# Reshaping a minibinder's interface with AllR

The target is the Acinetobacter HTH-type transcriptional repressor AllR, or one domain of it: MTEKATVKSASKVIKALKGLTGHSLTGVKLNDLAKRLGENPAQTFRQLQTLIEEGLAIQMDDGSYALGRELLAIAHAHSDEVNRAQNHITEHVQRVTARTNQIKSGS

The starting design is an 82-residue minibinder: GLSPEQEEVREYAEDAREFAEYAIRVLREDPENEGKIRDRLEVLETLSEELEEAGVGEPTRERLDAAMRALREALAARERRQ

This is the structural model for those sequences.
């Protein structure tokens, strides 16, 4: 018997997280999110509470929900990593070019 | 045991009861936020309809009804003061 490759409850939490996309500034109401996900509001509520506990979502002052700062921090860390790799590539090419010019001039 | 469908209904009822308890906390923690109170009431109304359709029994439905009454009374009291 083959065990399942995914955890259904975790998959639903991730879908709730994705459902907050596009609502980072204004937030989304729980009933509206539940309708978009095709889930009942009680299930959506538990999914959002899980996300809030993990820092991936927040509840705004008007009661709506938006993406949390932890997700933004992860994206920024990745962006910084890409920028550093690009800089290293650029620096390497510059050093090779300078060395090539030295070799060609007999220095 | 319960069938997969019966287990899903039981979990929904449990989650709905937890939401009802969460919903009424606004009256202690943020009683001036009329928007939150109305939003939680709307969710309770949706949950109540869904539990009725699923055939969930009176202990759970009474819990939601009590929460809805508390939130409705709070909104009515605020309107009278304004």
């Amino acid at each position: 018997m083959t065990e399942k490759a995914t955890v259904k409850s975790a998959s639903k939490v991730i879908k709730a997280l994705k459902g907050l996309t596009g609502h980072s500034l204004t937030g989304v109401k729980l009933n509206d999110l539940a309708k978009r996900l095709g889930e009942n509001p009680a299930q959506t509520f538990r999914q959002l509470q899980t996300l809030i506990e993990e820092g991936l979502a927040i509840q705004m002052d008007d009661g709506s929900y938006a993406l949390g700062r932890e997700l933004l921090a992860i994206a920024h860390a990745h962006s910084d990593e890409v920028n550093r790799a690009q800089n290293h590539i650029t620096e390497h090419v510059q050093r090779v070019t300078a060395r090539t010019n030295q070799i060609k001039s007999g220095s | 045991g319960l069938s997969p469908e019966q287990e899903e209904v039981r979990e929904y009822a449990e989650d709905a009861r937890e939401f009802a308890e969460y919903a009424i906390r606004v009256l202690r923690e943020d009683p001036e936020n009329e928007g939150k109170i109305r939003d939680r009431l709307e969710v309770l109304e949706t949950l109540s309809e869904e539990l009725e359709e699923a055939g969930v029994g009176e202990p759970t439905r009474e819990r939601l009804d009590a929460a809805m009454r508390a939130l409705r009374e709070a909104l009515a009291a605020r309107e009278r003061r304004q």

Nothing here is measured in a lab: every structure and outcome comes from a computer prediction.

On binder helix 1, Y12 rests on target N40 and A42, while D15 and E18 form salt bridges with target R46. Binder F19 and Y22 lie against target F45. Helix 2 crosses target G63, L30, N31 and P41.

Each variant mutates the incumbent, the best binder so far, and is compared with it.

## Around the target's A42

The modeled complex suggests that D to E at position 15, with T to L at position 60, loosens binding. Binder D15 touches target A42 while pairing with R46, and T60, on helix 3, has no steady contact. Glutamate's extra length may spoil the fit, but the variant cannot be placed reliably.

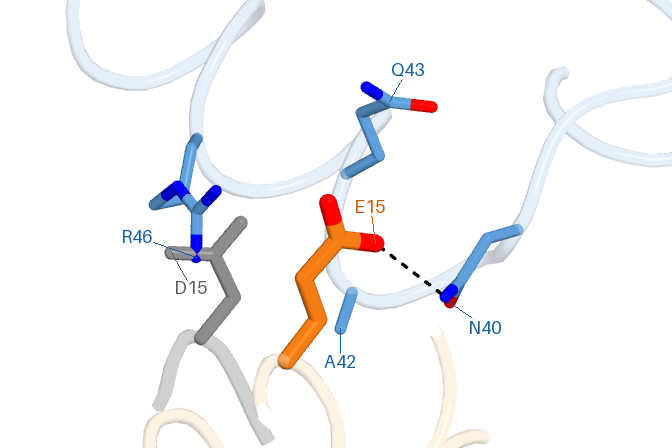
D to E at position 15, old side chain gray and new orange, with target N40, A42, Q43 and R46 in blue. In every panel, a dashed line is a polar contact in that particular model; a bond that most other predictions lack is treated as absent in the text.

With E to D at position 42 and L to K at position 47, the interface is likely worse than the incumbent's. Binder E42 only grazes target N31, whereas L47 covers target P41 and A42. The new pose is uncertain, but lysine's charge plausibly suits that nonpolar patch poorly.

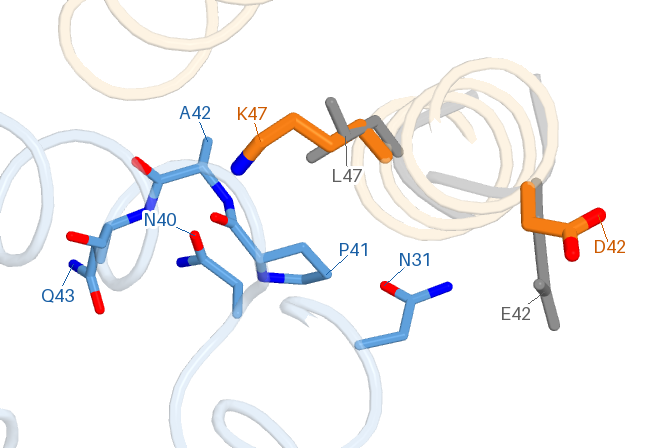
The mutations to K47 and D42, overlaid on the earlier pose near target N31, P41 and A42.

Combining D to S at position 15, A to I at position 16 and E to M at position 42 is predicted to weaken the interaction. Serine cannot keep the salt bridge to target R46, and isoleucine may crowd target A42, though no dependable structure shows what matters.

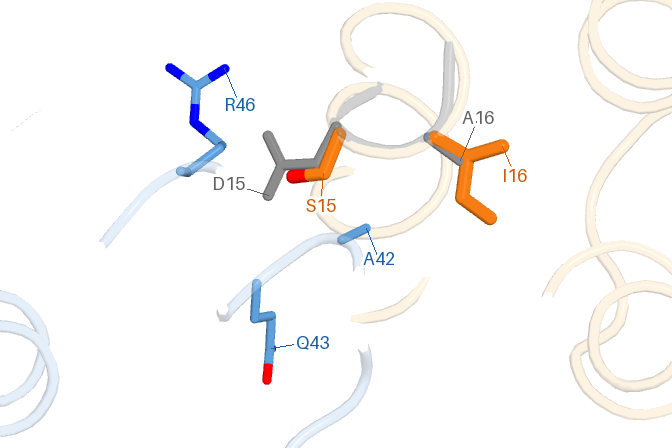
The mutations to S15 and I16, overlaid on the earlier pose near target A42 and R46.

The complex bearing Y to S at position 12 and D to Y at position 39 is likely looser. Serine removes the ring covering target N40 and A42, while tyrosine adds bulk near target K29. With the pose unresolved, either could be responsible.

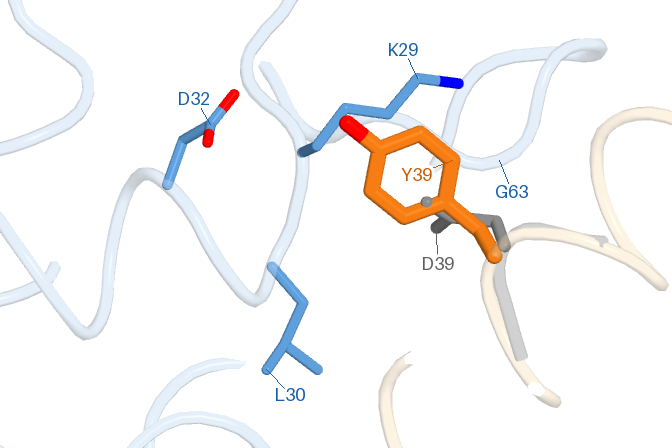
The mutation to Y39, overlaid on the earlier pose near target K29, L30 and G63.

For Y to R at position 12 with D to N at position 39, predicted affinity falls. The same ring is lost, along with an acid near target K29. Either loss may matter, but the new contacts are uncertain.

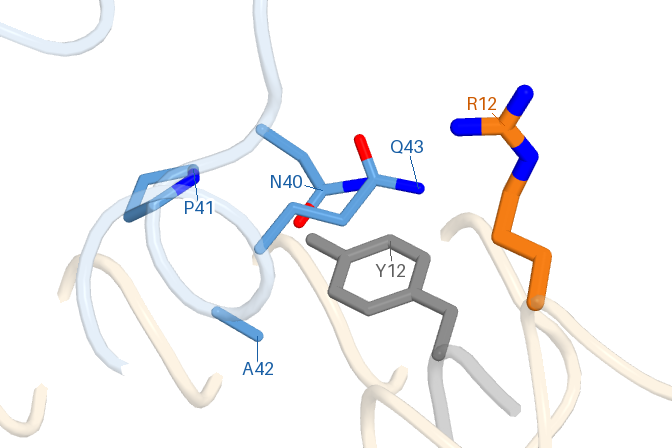
The mutation to R12, overlaid on the earlier pose near target N40 and A42.

## From the target's L30 to Q59 and G63

Modeling suggests that E to T at position 42, with V to W at position 43, loosens binding. Binder V43 fits against target L30, where tryptophan may be too large. No trustworthy pose emerges to check this.

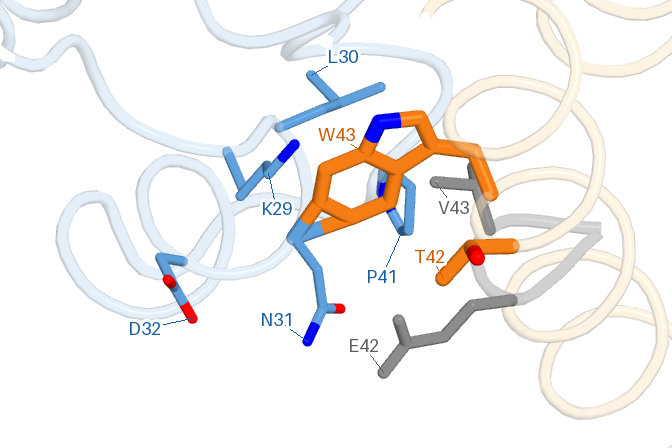
The mutations to W43 and T42, beside target L30, N31 and P41.

With D to E at position 15 and Y to R at position 22, the interface is likely worse. Binder Y22 both leans on target F45 and hydrogen-bonds to target Q59, a double role that flexible arginine may not fill. The geometry is unsettled, and binder E15 is also a suspect.

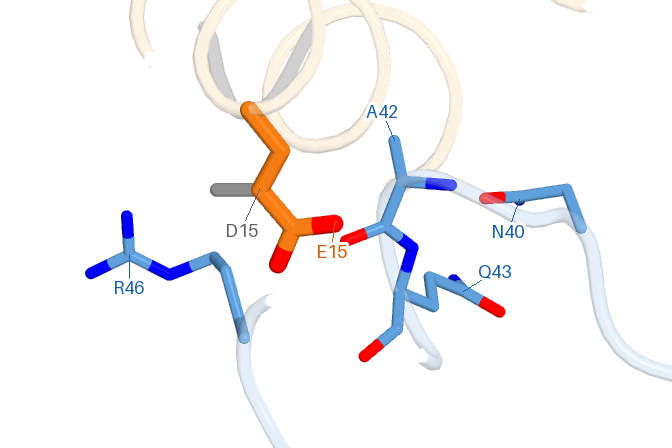
The mutation to E15, overlaid on the earlier pose near target A42 and R46.

Pairing Y to R at position 22 with K to P at position 36 is expected to weaken the interaction. Binder K36 touches target G63 from helix 2. Proline lacks the amide hydrogen that helices use and may compound the loss of tyrosine, although the variant's placement is unclear.

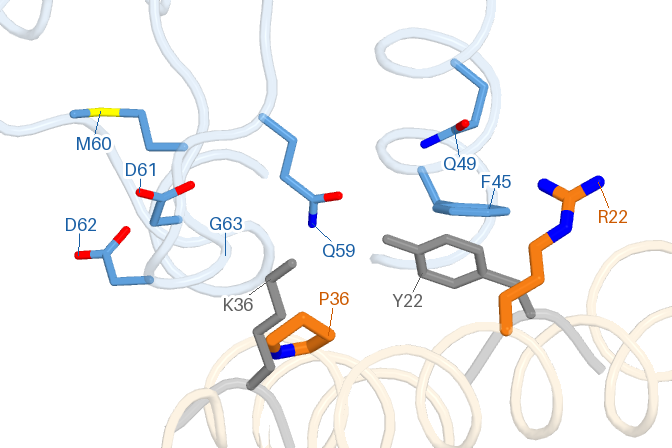
The mutations to R22 and P36, overlaid on the earlier pose near target F45, Q59 and G63.

The complex bearing K to P at position 36 and E to L at position 50 is likely looser. Binder E50 only brushes target N40 and P41, so proline is the more natural suspect, but no reliable pose confirms it. The starting design remains the incumbent.

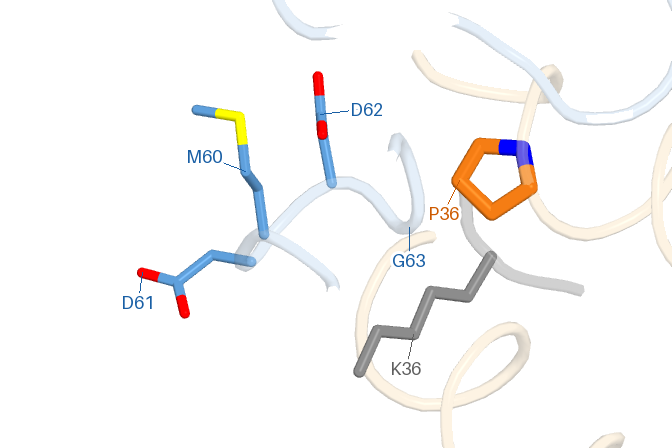
The mutation to P36, beside target D61, D62 and G63.

## The target's F45 and the interface rim

For E to F at position 18, predicted affinity rises. The binder trades a salt bridge with target R46 for packing against target F45. Aromatic contact apparently outweighs a second acid for an arginine that binder D15 already serves. This single mutation earns the credit and is carried forward.

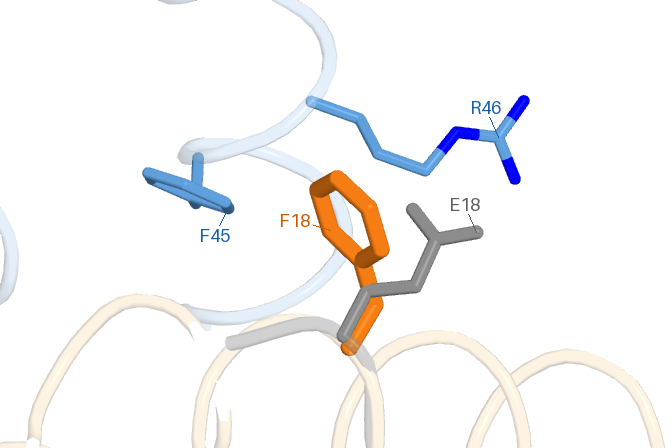
The mutation to F18, beside target F45 and R46.

The model suggests that E to L at position 42 greatly loosens binding. Binder E42 hardly reaches target N31 and the variant has no reliable pose, so contacts do not explain the drop. This rim position may need a polar or acidic side chain.

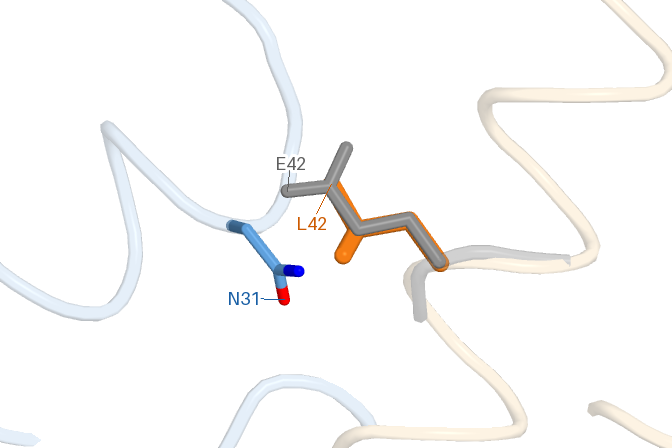
The mutation to L42, overlaid on the earlier pose near target N31.

With R to T at position 40 and E to W at position 50, the interface is likely far worse. Binder R40 skims target Q59, and E50 skims target N40 and P41. Such faint contacts and an unresolved new pose leave the loss unexplained.

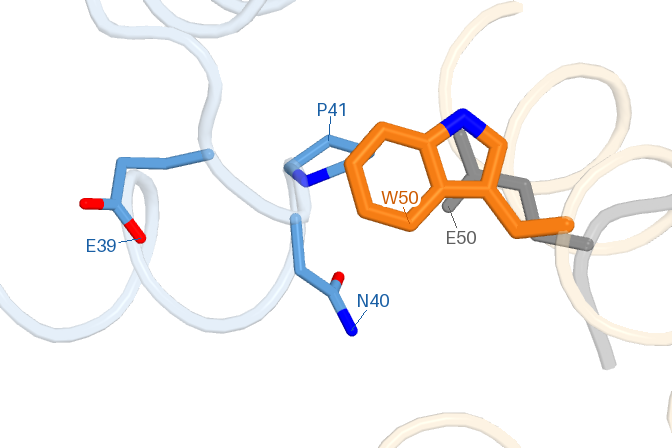
The mutation to W50, beside target E39, N40 and P41.

Together, D to S at position 15 and F to R at position 19 are predicted to weaken the interaction sharply. Serine removes the remaining salt bridge to target R46, and arginine puts charge where a ring meets target L30 and F45. Both are plausible costs, though the variant cannot be positioned with confidence.

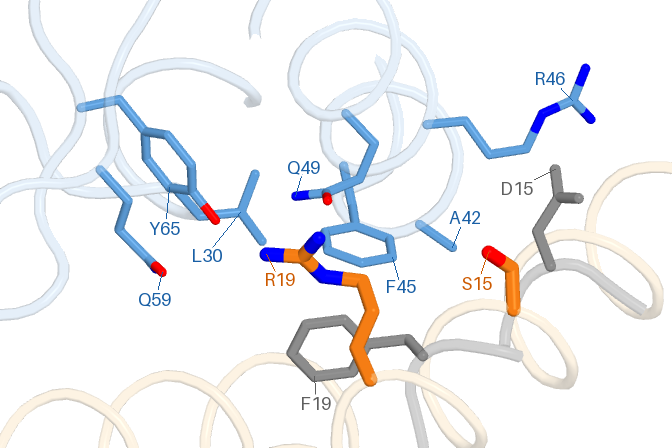
The mutations to R19 and S15, overlaid on the earlier pose near target L30, F45 and R46.

## The target's loops at D62 and K29

The complex bearing F to Y at position 19 and K to N at position 36 is likely tighter. Binder Y19 keeps the ring against target L30 and F45. Binder N36 still touches target G63 and adds a backbone-to-backbone hydrogen bond with target D62.

Elsewhere, binder R40 gains a hydrogen bond to target G63's backbone, and V43 reaches target P41, suggesting that helix 2 sits more snugly. Neither mutation is tested alone, and both are kept.

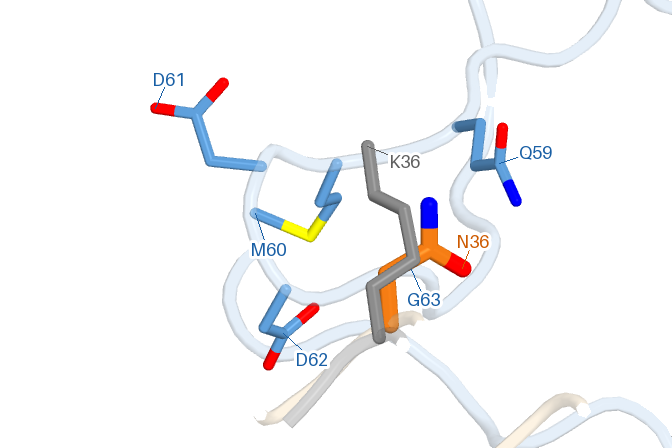
The mutation to N36, beside target D61, D62 and G63.

For G to A at position 35 with E to D at position 42, predicted affinity increases. Alanine rests on target D62, which glycine scarcely reaches, and may also steady the helix. Position 42, whose backbone by now hydrogen-bonds to target N31, retains that bond and its charge. The pair joins the incumbent, their separate contributions unknown.

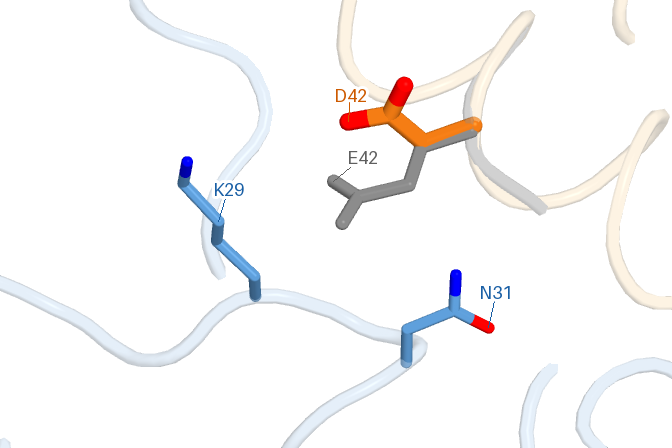
The mutation to D42, beside target K29 and N31.

The modeled complex suggests that combining D to E at position 39, L to I at position 47 and T to V at position 60 tightens binding. In the incumbent, D39 forms a salt bridge with target K29. The longer E39 stays against that lysine but hydrogen-bonds to target L30's backbone instead. Binder I47 still covers target P41 and A42, and V60 makes no steady contact.

Binder T46 gains packing on target N31, while Y19 loses target L30 and N36 loses its bond to target D62. The exchange appears favorable overall, and all three mutations go forward without individual credit.

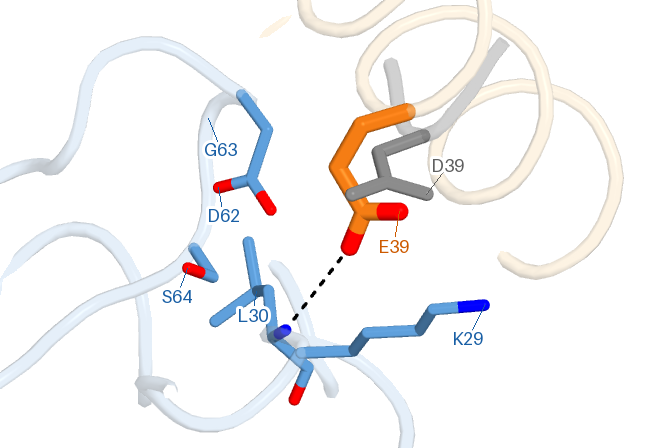
The mutation to E39, beside target K29, L30 and G63.

## The target's N40 and Q59

With Y to W at position 12 and E to Q at position 14, the interface is likely about equal to the incumbent's. Tryptophan keeps target N40 but loses A42, and position 14 has no steady contact either way. Another aromatic ring seems tolerable, but neither mutation is adopted.

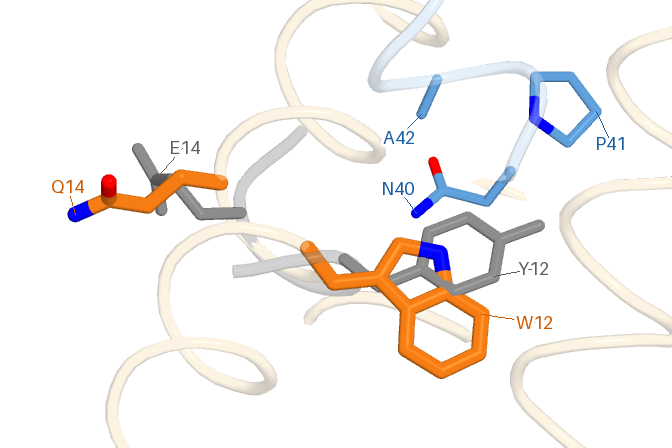
The mutations to W12 and Q14, with target N40, P41 and A42.

Pairing Y to R at position 22 with A to G at position 35 is predicted to weaken the interaction greatly. Arginine still touches target F45 but loses the hydrogen bond to target Q59, and glycine nearly lets go of target D62. Binder N36 and R40 also lose target G63, suggesting that the grip on this loop slackens. The incumbent stays.

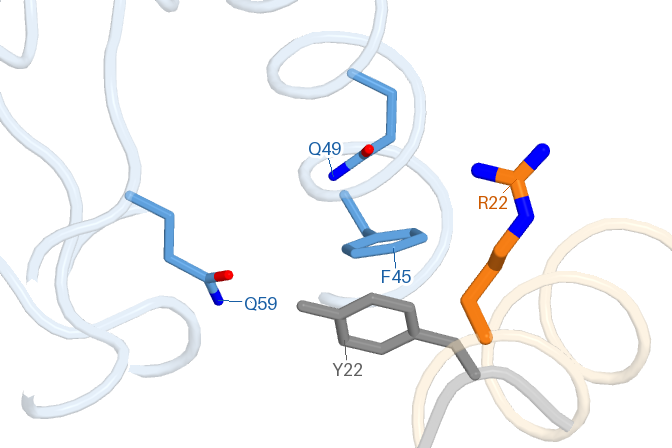
The mutation to R22, beside target F45, Q49 and Q59.

## The whole interface

The best design carries F18, Y19, A35, N36, E39, D42, I47 and V60. Its interface is confidently modeled, and it is predicted to bind far better than the start.

Its sequence is: GLSPEQEEVREYAEDARFYAEYAIRVLREDPENEANIRERLDVLETISEELEEAGVGEPVRERLDAAMRALREALAARERRQ

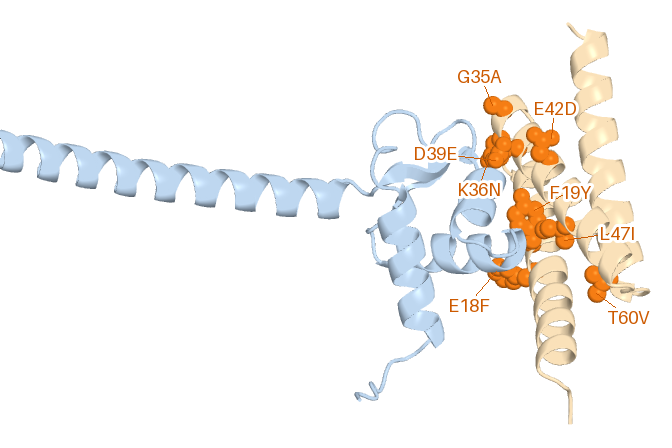
The final complex, with the target pale blue, the binder pale orange and side chains that differ from the start as orange spheres.

On binder helix 1, the predictions favor aromatic rings at 18, 19 and 22 around target F45, with tyrosine at 22 also reaching target Q59. They favor keeping aspartate at 15 for target R46 and an aromatic residue at 12 against target N40.

On helix 2, they favor A35, N36 and R40 along the target's D62 and G63, with glutamate at 39 reaching target L30's backbone. Aliphatic side chains at 43 and 47 cover target L30, P41 and A42, while binder T46 hydrogen-bonds to target N31 and position 42 stays acidic.

The clearest thing to avoid is leucine at binder position 42. Proline at 36, positive charge at 12, 19, 22 or 47, and bulky nonpolar replacements at 43 or 50 also look unfavorable, although those predictions come only from combined mutations.